# Nanobody mutations at the surface of an archaeal L7Ae-family protein

A phenylalanine was the only aromatic residue of the site, lying in a loop among aliphatic side chains and several glutamates. The target was an archaeal ribosomal protein L7Ae/L30e/S12e/Gadd45 domain-containing protein, and the binder was a 124-residue nanobody. Every complex described here was modelled, and every binding outcome was predicted from those models rather than measured.

Target sequence: MTLKDLVEAKKANKISYGINVVLKLAKKKKLGKNSRVFVCRDTREETLKELETAGVEFEVLKNKKDISRELELDFDSEVFLIN

Starting nanobody: QVQLQESGGGLVQAGESLRLSCAASGGTSDIVNRGWFRQAPGKEREFVASIFSFSDLPYAMDFVKGRFTISRDNSKNTLYLQMNSLKPEDTAVYYCAAGRIFSPQQKRDSFSYWGQGTQVTVSS

Predicted complex (target, then binder):
């Protein structure tokens, strides 16, 4: 299950949050083969279009609120990167 | 486990329209996209169109752009391909597919689940 991968990545301090970090790395061609990008099921269509235009592959998670609760975050994010 | 079942194929004449359906059953919560591929005799299976399972952002390849429209009906967990102005070169087995990874390059390897296919034959 993809959530377990996210929990492990958080414990390992390997999660980045938000679309801007993903777009920056994609533009510089620094998204590696082992990088995984995730979006929440309630991610805005504009955000999905930006990822698509940048050529970014991604997987889908639960809603933002559920993910923030399960990761014990003080904030919501539409986009997650594990590297 | 996701199971996909196509329907709506058949024999039509050039210029006519056909709508394909693909019903999905099983656990679909981690499916990110659904799409259509086709395979003509002696050719590799090729991408036709795809749509997000949680959004209505459709795609079509340039050679079918303007003729084919992908859509879905969330209440029936069903994917559609509306094919208009059909040409003999559209003759193929059409497969619906579902994947857990969205790839903007429309890669076949990003799709993990496949239907059995439905034959579309377009005569002159």
């Amino acid at each position: 299950m993809t959530l377990k991968d996210l929990v492990e990545a958080k414990k390992a301090n390997k999660i980045s949050y938000g679309i801007n970090v993903v777009l920056k790395l994609a533009k510089k061609k620094k998204l590696g083969k082992n990088s995984r990008v995730f979006v929440c099921r309630d991610t805005r269509e504009e955000t999905l279009k930006e990822l698509e235009t940048a050529g970014v592959e991604f997987e889908v998670l639960k809603n933002k609120k559920d993910i923030s609760r399960e990761l014990e975050l003080d904030f919501d994010s539409e986009v997650f990167l594990i590297n | 486990q996701v199971q996909l079942q196509e329907s709506g194929g058949g024999l039509v004449q050039a210029g006519e329209s056909l709508r394909l359906s693909c019903a999905a059953s099983g656990g679909t919560s981690d499916i990110v996209n659904r799409g259509w591929f086709r395979q003509a005799p002696g050719k590799e299976r090729e991408f036709v169109a795809s749509i997000f399972s949680f959004s209505d952002l459709p795609y079509a390849m340039d050679f079918v752009k303007g003729r084919f429209t992908i859509s879905r009906d969330n209440s029936k967990n069903t994917l559609y391909l509306q094919m208009n102005s059909l040409k003999p070169e559209d003759t193929a087995v059409y497969y619906c597919a579902a994947g857990r990874i969205f790839s903007p390059q429309q890669k076949r390897d990003s799709f993990s689940y496949w239907g059995q296919g439905t034959q579309v034959t377009v005569s002159s």

Numbering runs sequentially along each chain, without an antibody scheme. Target residues are identified as such, and all others belong to the nanobody.

In the starting model, Val32 of CDR1, Phe52 and Phe54 of CDR2, and Phe102 of CDR3 covered a hydrophobic patch formed by target Val39, Leu48, Phe58 and Val60. Ser55 and Tyr59 of CDR2 hydrogen-bonded to target Glu45 and Glu52, respectively, both on a helix. CDR3 followed the target loop from Gly55 to Phe58, with Ser103 and Lys107 engaging target Glu57. At each step, a script introduced mutations into the reference, meaning the best design so far, which was initially this sequence.

## 1. D30G/S55K

D30G/S55K was predicted to impair binding. In CDR2, Ser55 had hydrogen-bonded to target Glu45, whereas the lysine lay against target Leu48 without a polar partner. Gly30 in CDR1 gave up a faint contact with target Val60, and Ser29 lost its backbone hydrogen bond to target Arg41. Either mutation could have been responsible, and the reference was retained.

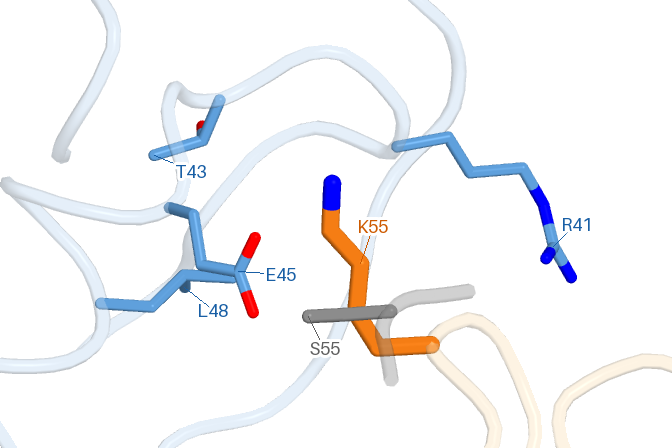
S55K near target Arg41, Thr43, Glu45 and Leu48, with the old side chain in gray, the new one in orange and target residues in blue. Each close-up shows one of several predicted models, with close polar atoms joined by dashes; only those that persist from model to model count as bonds in the text.

## 2. L57Q/F102L

With L57Q/F102L, predicted binding was greatly impaired, and the nanobody could not be placed reliably. Leu57 had rested on target Lys49. Phe102 had packed against target Glu52 and Phe58 while forming a main-chain hydrogen bond with the latter. Leucine may have filled that space less well than a ring, although the polar Gln57 could also have contributed.

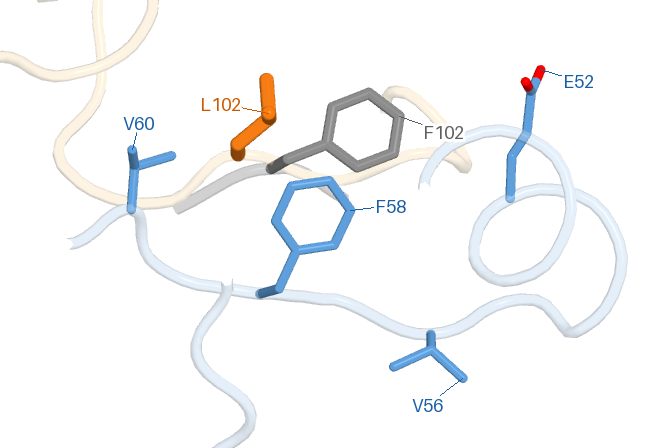
F102L beside target Glu52, Val56, Phe58 and Val60.

## 3. V32A/P104S

A large impairment of binding was predicted for V32A/P104S. Ala32 still reached target Val60 but no longer target Phe58. Pro104 of CDR3 had nestled against target Glu52, Gly55, Val56 and Glu57, while serine only grazed the first two. Phe54 also lost target Val39 and Leu48, suggesting that the smaller side chains loosened the wider interface.

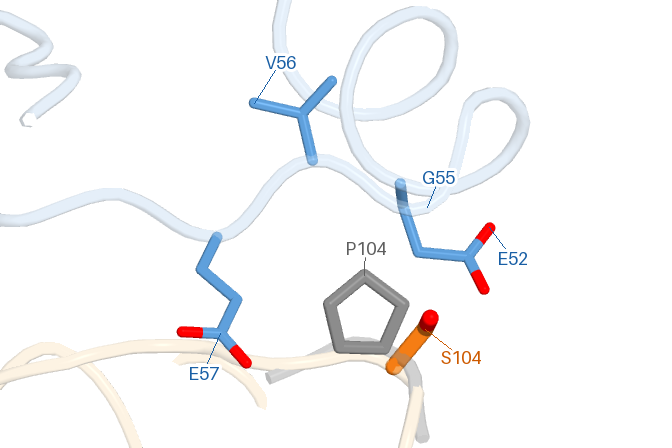
P104S beside target Glu52, Gly55, Val56 and Glu57.

## 4. R100H/P104R

R100H/P104R was also predicted to impair binding severely, and yielded no dependable complex. Arg100 of CDR3 had only brushed target Phe58 and Glu59, making the closely packed Pro104 the likelier source of the loss. Arginine suited the nearby glutamates in charge, but lacked proline's compact ring and its restraint on the backbone.

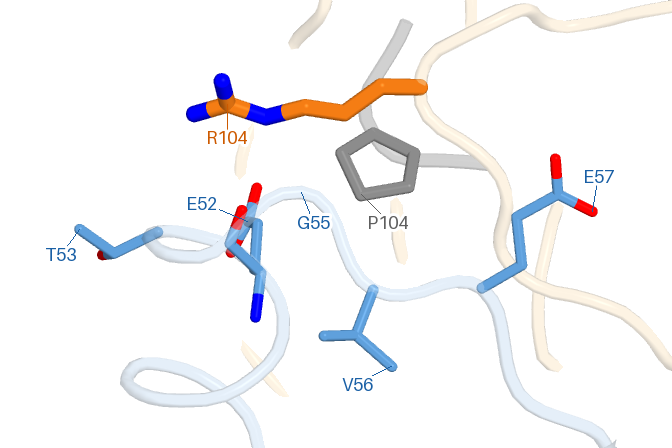
P104R with target Glu52, Thr53, Gly55, Val56 and Glu57.

## 5. I31D/P104Q

The models predicted that I31D/P104Q would greatly impair binding, again leaving the orientation unresolved. Ile31 of CDR1 had made only marginal contact with target Arg41 and Val60. Glutamine, like arginine before it, put a long, flexible side chain where proline had fitted the target loop, though the new charge at position 31 could not be discounted.

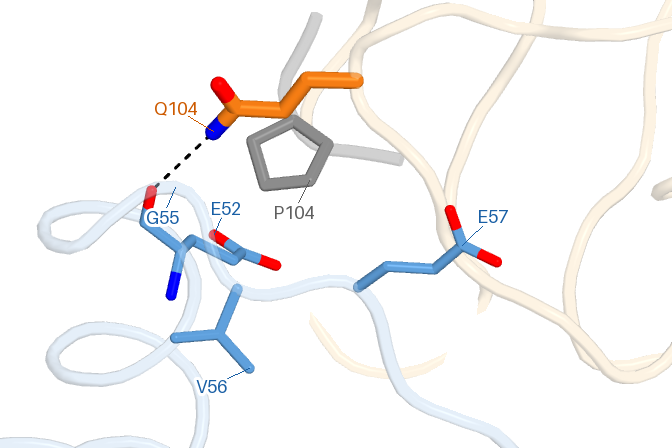
P104Q next to target Glu52, Gly55, Val56 and Glu57.

## 6. I31R/F102V

I31R/F102V was predicted to impair binding. Arg31 found no stable partner, while Val102 preserved the phenylalanine's contacts, including the main-chain bond to target Phe58. However, the nanobody shifted: Arg100 gained a backbone bond to target Val60, but Val32 left target Phe58 and Phe52 left target Leu48. The smaller valine may have allowed a less favorable seating.

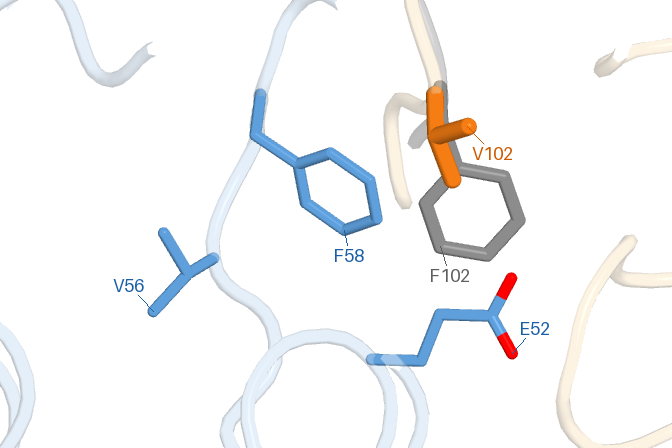
F102V against target Glu52, Val56 and Phe58.

## 7. Y59K/R100W

Predicted binding was sharply impaired by Y59K/R100W. Tyr59 had both packed against target Glu52 and hydrogen-bonded to it, and lysine did neither despite its complementary charge. Trp100 formed a main-chain bond with target Val60, but Val32, Phe52 and Phe54 each lost part of their hydrophobic packing. The missing tyrosine and the bulky tryptophan were both plausible causes.

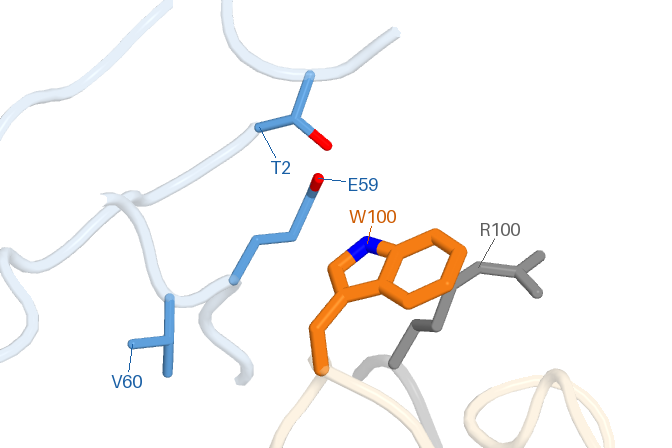
R100W near target Thr2, Glu59 and Val60.

## 8. D30Y/L57F

D30Y/L57F left predicted binding essentially unchanged. Tyr30, like the aspartate, scarcely reached target Val60. Phe57 kept leucine's contact with target Lys49 and added packing and a backbone hydrogen bond with target Glu45, while Ser55 lost its bond to that glutamate. Gains and losses may have cancelled, and the starting design remained the reference.

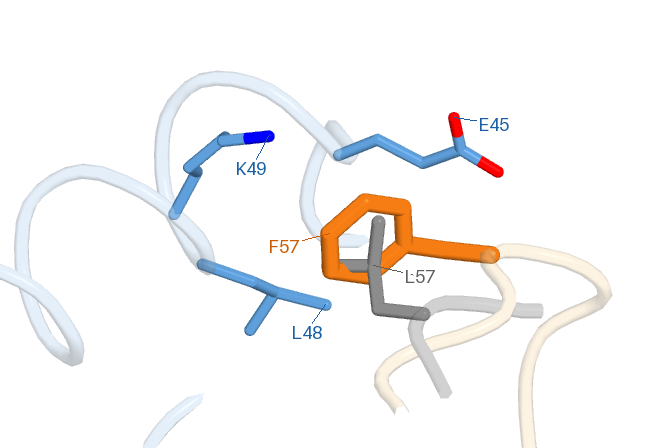
L57F alongside target Glu45, Leu48 and Lys49.

## 9. F54I/F102T

For F54I/F102T, the prediction was a severe impairment of binding, with no credible binding mode. Phe54 had spanned target Val39, Arg41, Leu48 and Val60, and Phe102 had covered target Phe58. Both rings gave way to smaller, β-branched side chains, one of them polar, which probably left the hydrophobic patch poorly covered. Their separate effects were unknown.

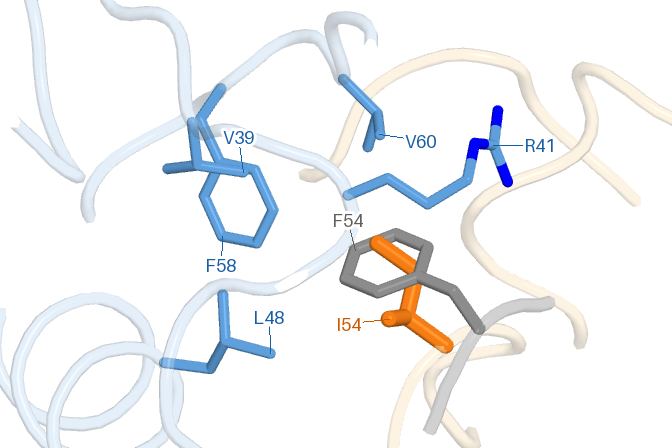
F54I among target Val39, Arg41, Leu48, Phe58 and Val60.

## 10. D56E/L57F

D56E/L57F was predicted to impair binding greatly. Asp56 had been just within reach of target Glu45, but neither Glu56 nor Phe57 held a lasting contact, and Ser55 lost its hydrogen bond to that residue. Because Phe57 had been tolerated in step 8, suspicion fell on the longer acidic side chain facing an acidic helix, or on the combination.

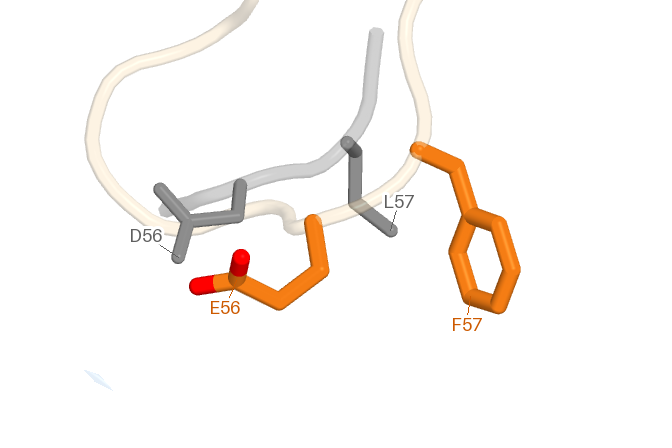
L57F and D56E, with the old binder superimposed on the new pose and no target residue near enough to be drawn.

## 11. V32A/S53W

V32A/S53W substantially impaired binding in the prediction. As in step 3, Ala32 lost target Phe58, and Phe54 lost target Val39 and Leu48. This recurrence suggested that Val32 helped to seat Phe54. Trp53 in CDR2 made no use of its bulk, losing even serine's slight contact with target Arg41, and may have added to the disturbance.

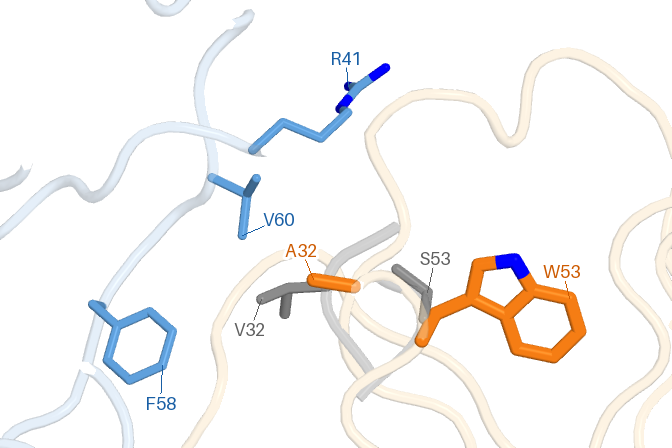
V32A and S53W with target Arg41, Phe58 and Val60.

## 12. V32I/P104K

Binding was predicted to be impaired by V32I/P104K. Ile32 retained valine's packing on target Phe58 and Val60, but Lys104 kept only a glancing contact with target Glu57. The nanobody moved, withdrawing Phe52 from target Leu48 and Phe58. Every replacement of Pro104 had accompanied a predicted loss, pointing to a need for its shape, although none had been tested alone.

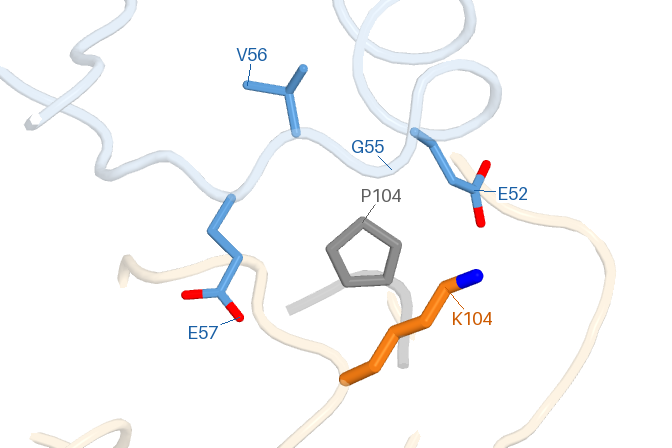
P104K beside target Glu52, Gly55, Val56 and Glu57.

## 13. S55K/S110K

S55K/S110K was predicted to improve binding and became the reference. Ser110 of CDR3 had hardly reached target Glu57, whereas Lys110 packed against it and formed a salt bridge. Lys55 exchanged serine's hydrogen bond to target Glu45 for one to the backbone of target Thr43, and lay along target Glu45 and Leu48. Leu57 lost target Lys49 and now rested on target Glu45.

The added positive charge plausibly suited this acidic surface. S55K had not been enough in step 1, however, where it lacked the backbone bond, so its value may have depended on the accompanying mutation.

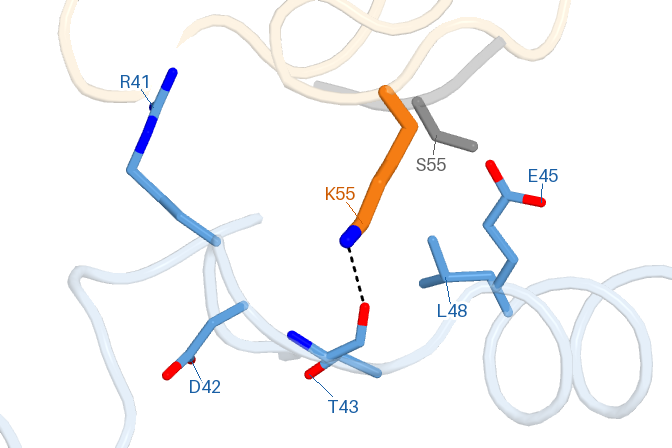
S55K with target Arg41, Asp42, Thr43, Glu45 and Leu48.

## 14. D56N/L57E

Against the new reference, D56N/L57E was predicted to impair binding. Position 56 had no persistent target contact as either aspartate or asparagine. Glu57 replaced leucine's packing on target Glu45 with a carboxylate close to that residue's own, making charge repulsion the most likely explanation.

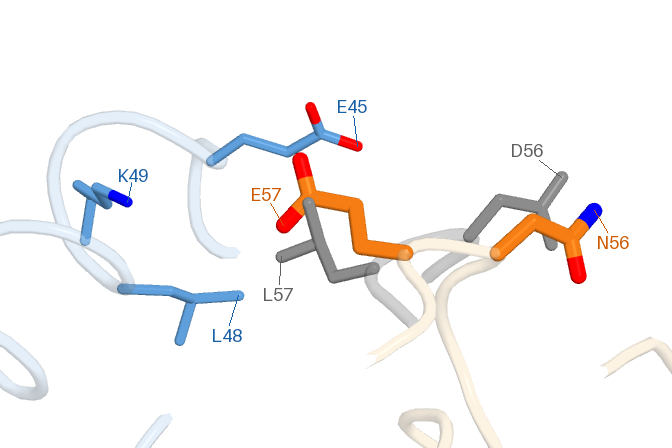
L57E and D56N near target Glu45, Leu48 and Lys49.

## 15. K55S/L57P

K55S/L57P produced a large predicted impairment of binding, and no trustworthy pose emerged. The reversion removed the lysine that had reached target Thr43 and Leu48, while proline displaced the leucine resting on target Glu45. Since Ser55 had supported a defined complex in the starting design, distortion of the CDR2 backbone by proline seemed the likelier cause.

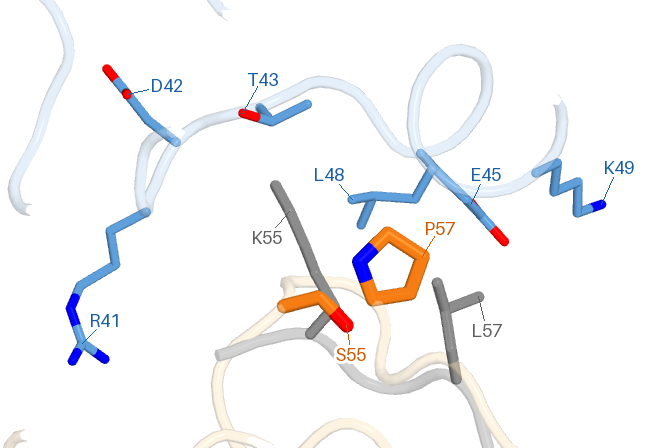
K55S and L57P with target Arg41, Asp42, Thr43, Glu45, Leu48 and Lys49.

## 16. F52L/L57R

An improvement in binding was predicted for F52L/L57R, and both mutations were carried into the reference. Arg57 formed salt bridges with target Glu45 and Glu52, where leucine had offered only packing. Leu52 gave up the ring's contact with target Phe58 and only skimmed target Leu48. The arginine was therefore the more probable source of the gain, consistent with the opposite outcome for glutamate in step 14, although it was not isolated.

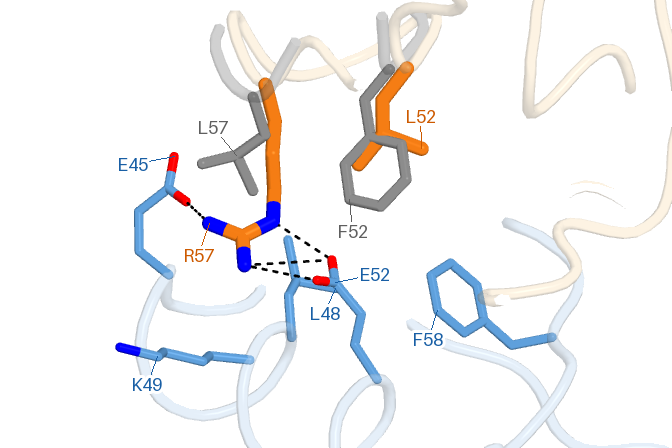
L57R and F52L among target Glu45, Leu48, Lys49, Glu52 and Phe58.

## 17. D30F/S53G

D30F/S53G was predicted to impair binding. Asp30 had lightly touched target Thr2 and Val60, and Ser53 target Arg41, but neither replacement maintained a contact. Val32 lost target Phe58, while Phe54 gained it at the expense of target Val39. Glycine may have loosened CDR2, though such peripheral contacts did not clearly explain the result.

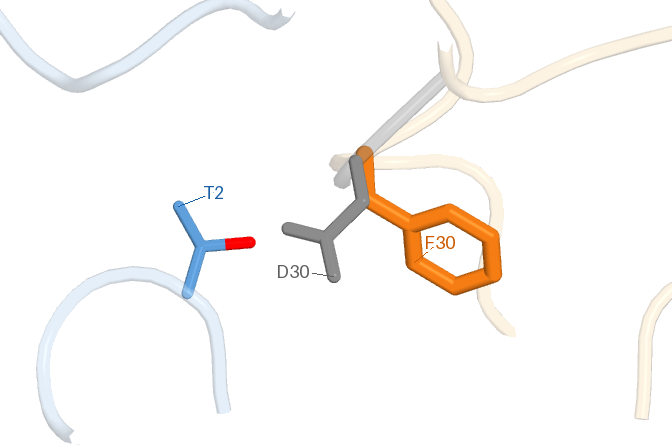
D30F near target Thr2.

## 18. S29N/I101Y

S29N/I101Y was predicted to impair binding severely. Asn29 lost what had become a weak contact with target Arg41, and Tyr101 packed on target Glu57 and Glu59, as isoleucine had. The larger changes lay elsewhere: Lys107 lost its salt bridge to target Glu57, Val32 left target Phe58, and Phe54 left target Leu48. The bulkier ring may have displaced CDR3, but its effect could not be separated from that of Asn29.

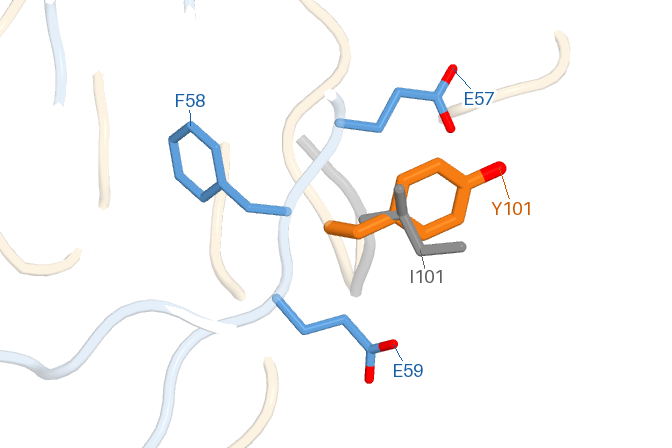
I101Y against target Glu57, Phe58 and Glu59.

## The final design and the preferences of the site

The best design was the reference from step 16, which carried F52L/S55K/L57R/S110K. It was predicted to bind far better than the starting nanobody, and its interface was modelled with confidence.

Final nanobody: QVQLQESGGGLVQAGESLRLSCAASGGTSDIVNRGWFRQAPGKEREFVASILSFKDRPYAMDFVKGRFTISRDNSKNTLYLQMNSLKPEDTAVYYCAAGRIFSPQQKRDKFSYWGQGTQVTVSS

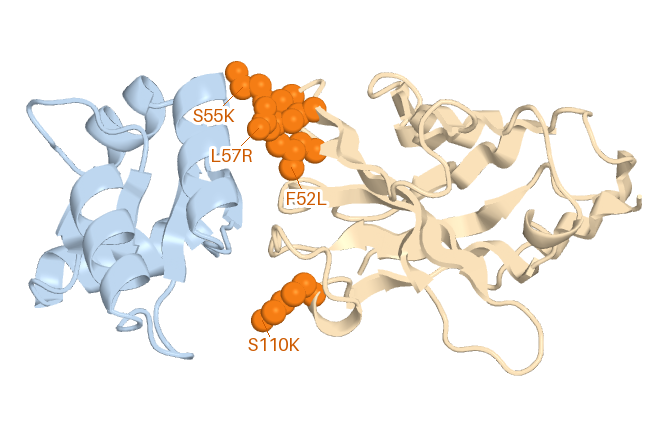
The final complex, with the target in pale blue, the nanobody in pale orange and the side chains that differ from the start as orange spheres.

The predictions favored a closely fitted hydrophobic center, with Val32, Phe54 and Phe102 covering the patch around target Phe58 and Val60, and Phe102 also bonding to the target backbone. Compact residues suited the adjoining loop and strand: Pro104 lay against target Gly55 to Glu57, and Ile101 against target Glu57 and Glu59. Position 52, by contrast, could do without an aromatic ring, at least alongside Arg57.

Around that center, the models favored hydrogen-bond donors and positive charges placed within reach of a partner. Arg57 bridged target Glu45 and Glu52, Tyr59 bonded to target Glu52, and Lys55 reached the backbone of target Thr43. Ser103, Lys107 and Lys110 converged on target Glu57.

The predictions disfavored shrinking positions 32, 54 or 102, replacing Pro104 or Tyr59 even with a basic residue, enlarging Ile101, and placing glutamate at 56 or 57 or proline at 57. Mutations at the peripheral positions 29 to 31, 53 and 100 brought no predicted gain. Because all mutations came in pairs, these preferences remained inferences, but together they favored preserving the central packing and adding positive charge toward the glutamates at its edge.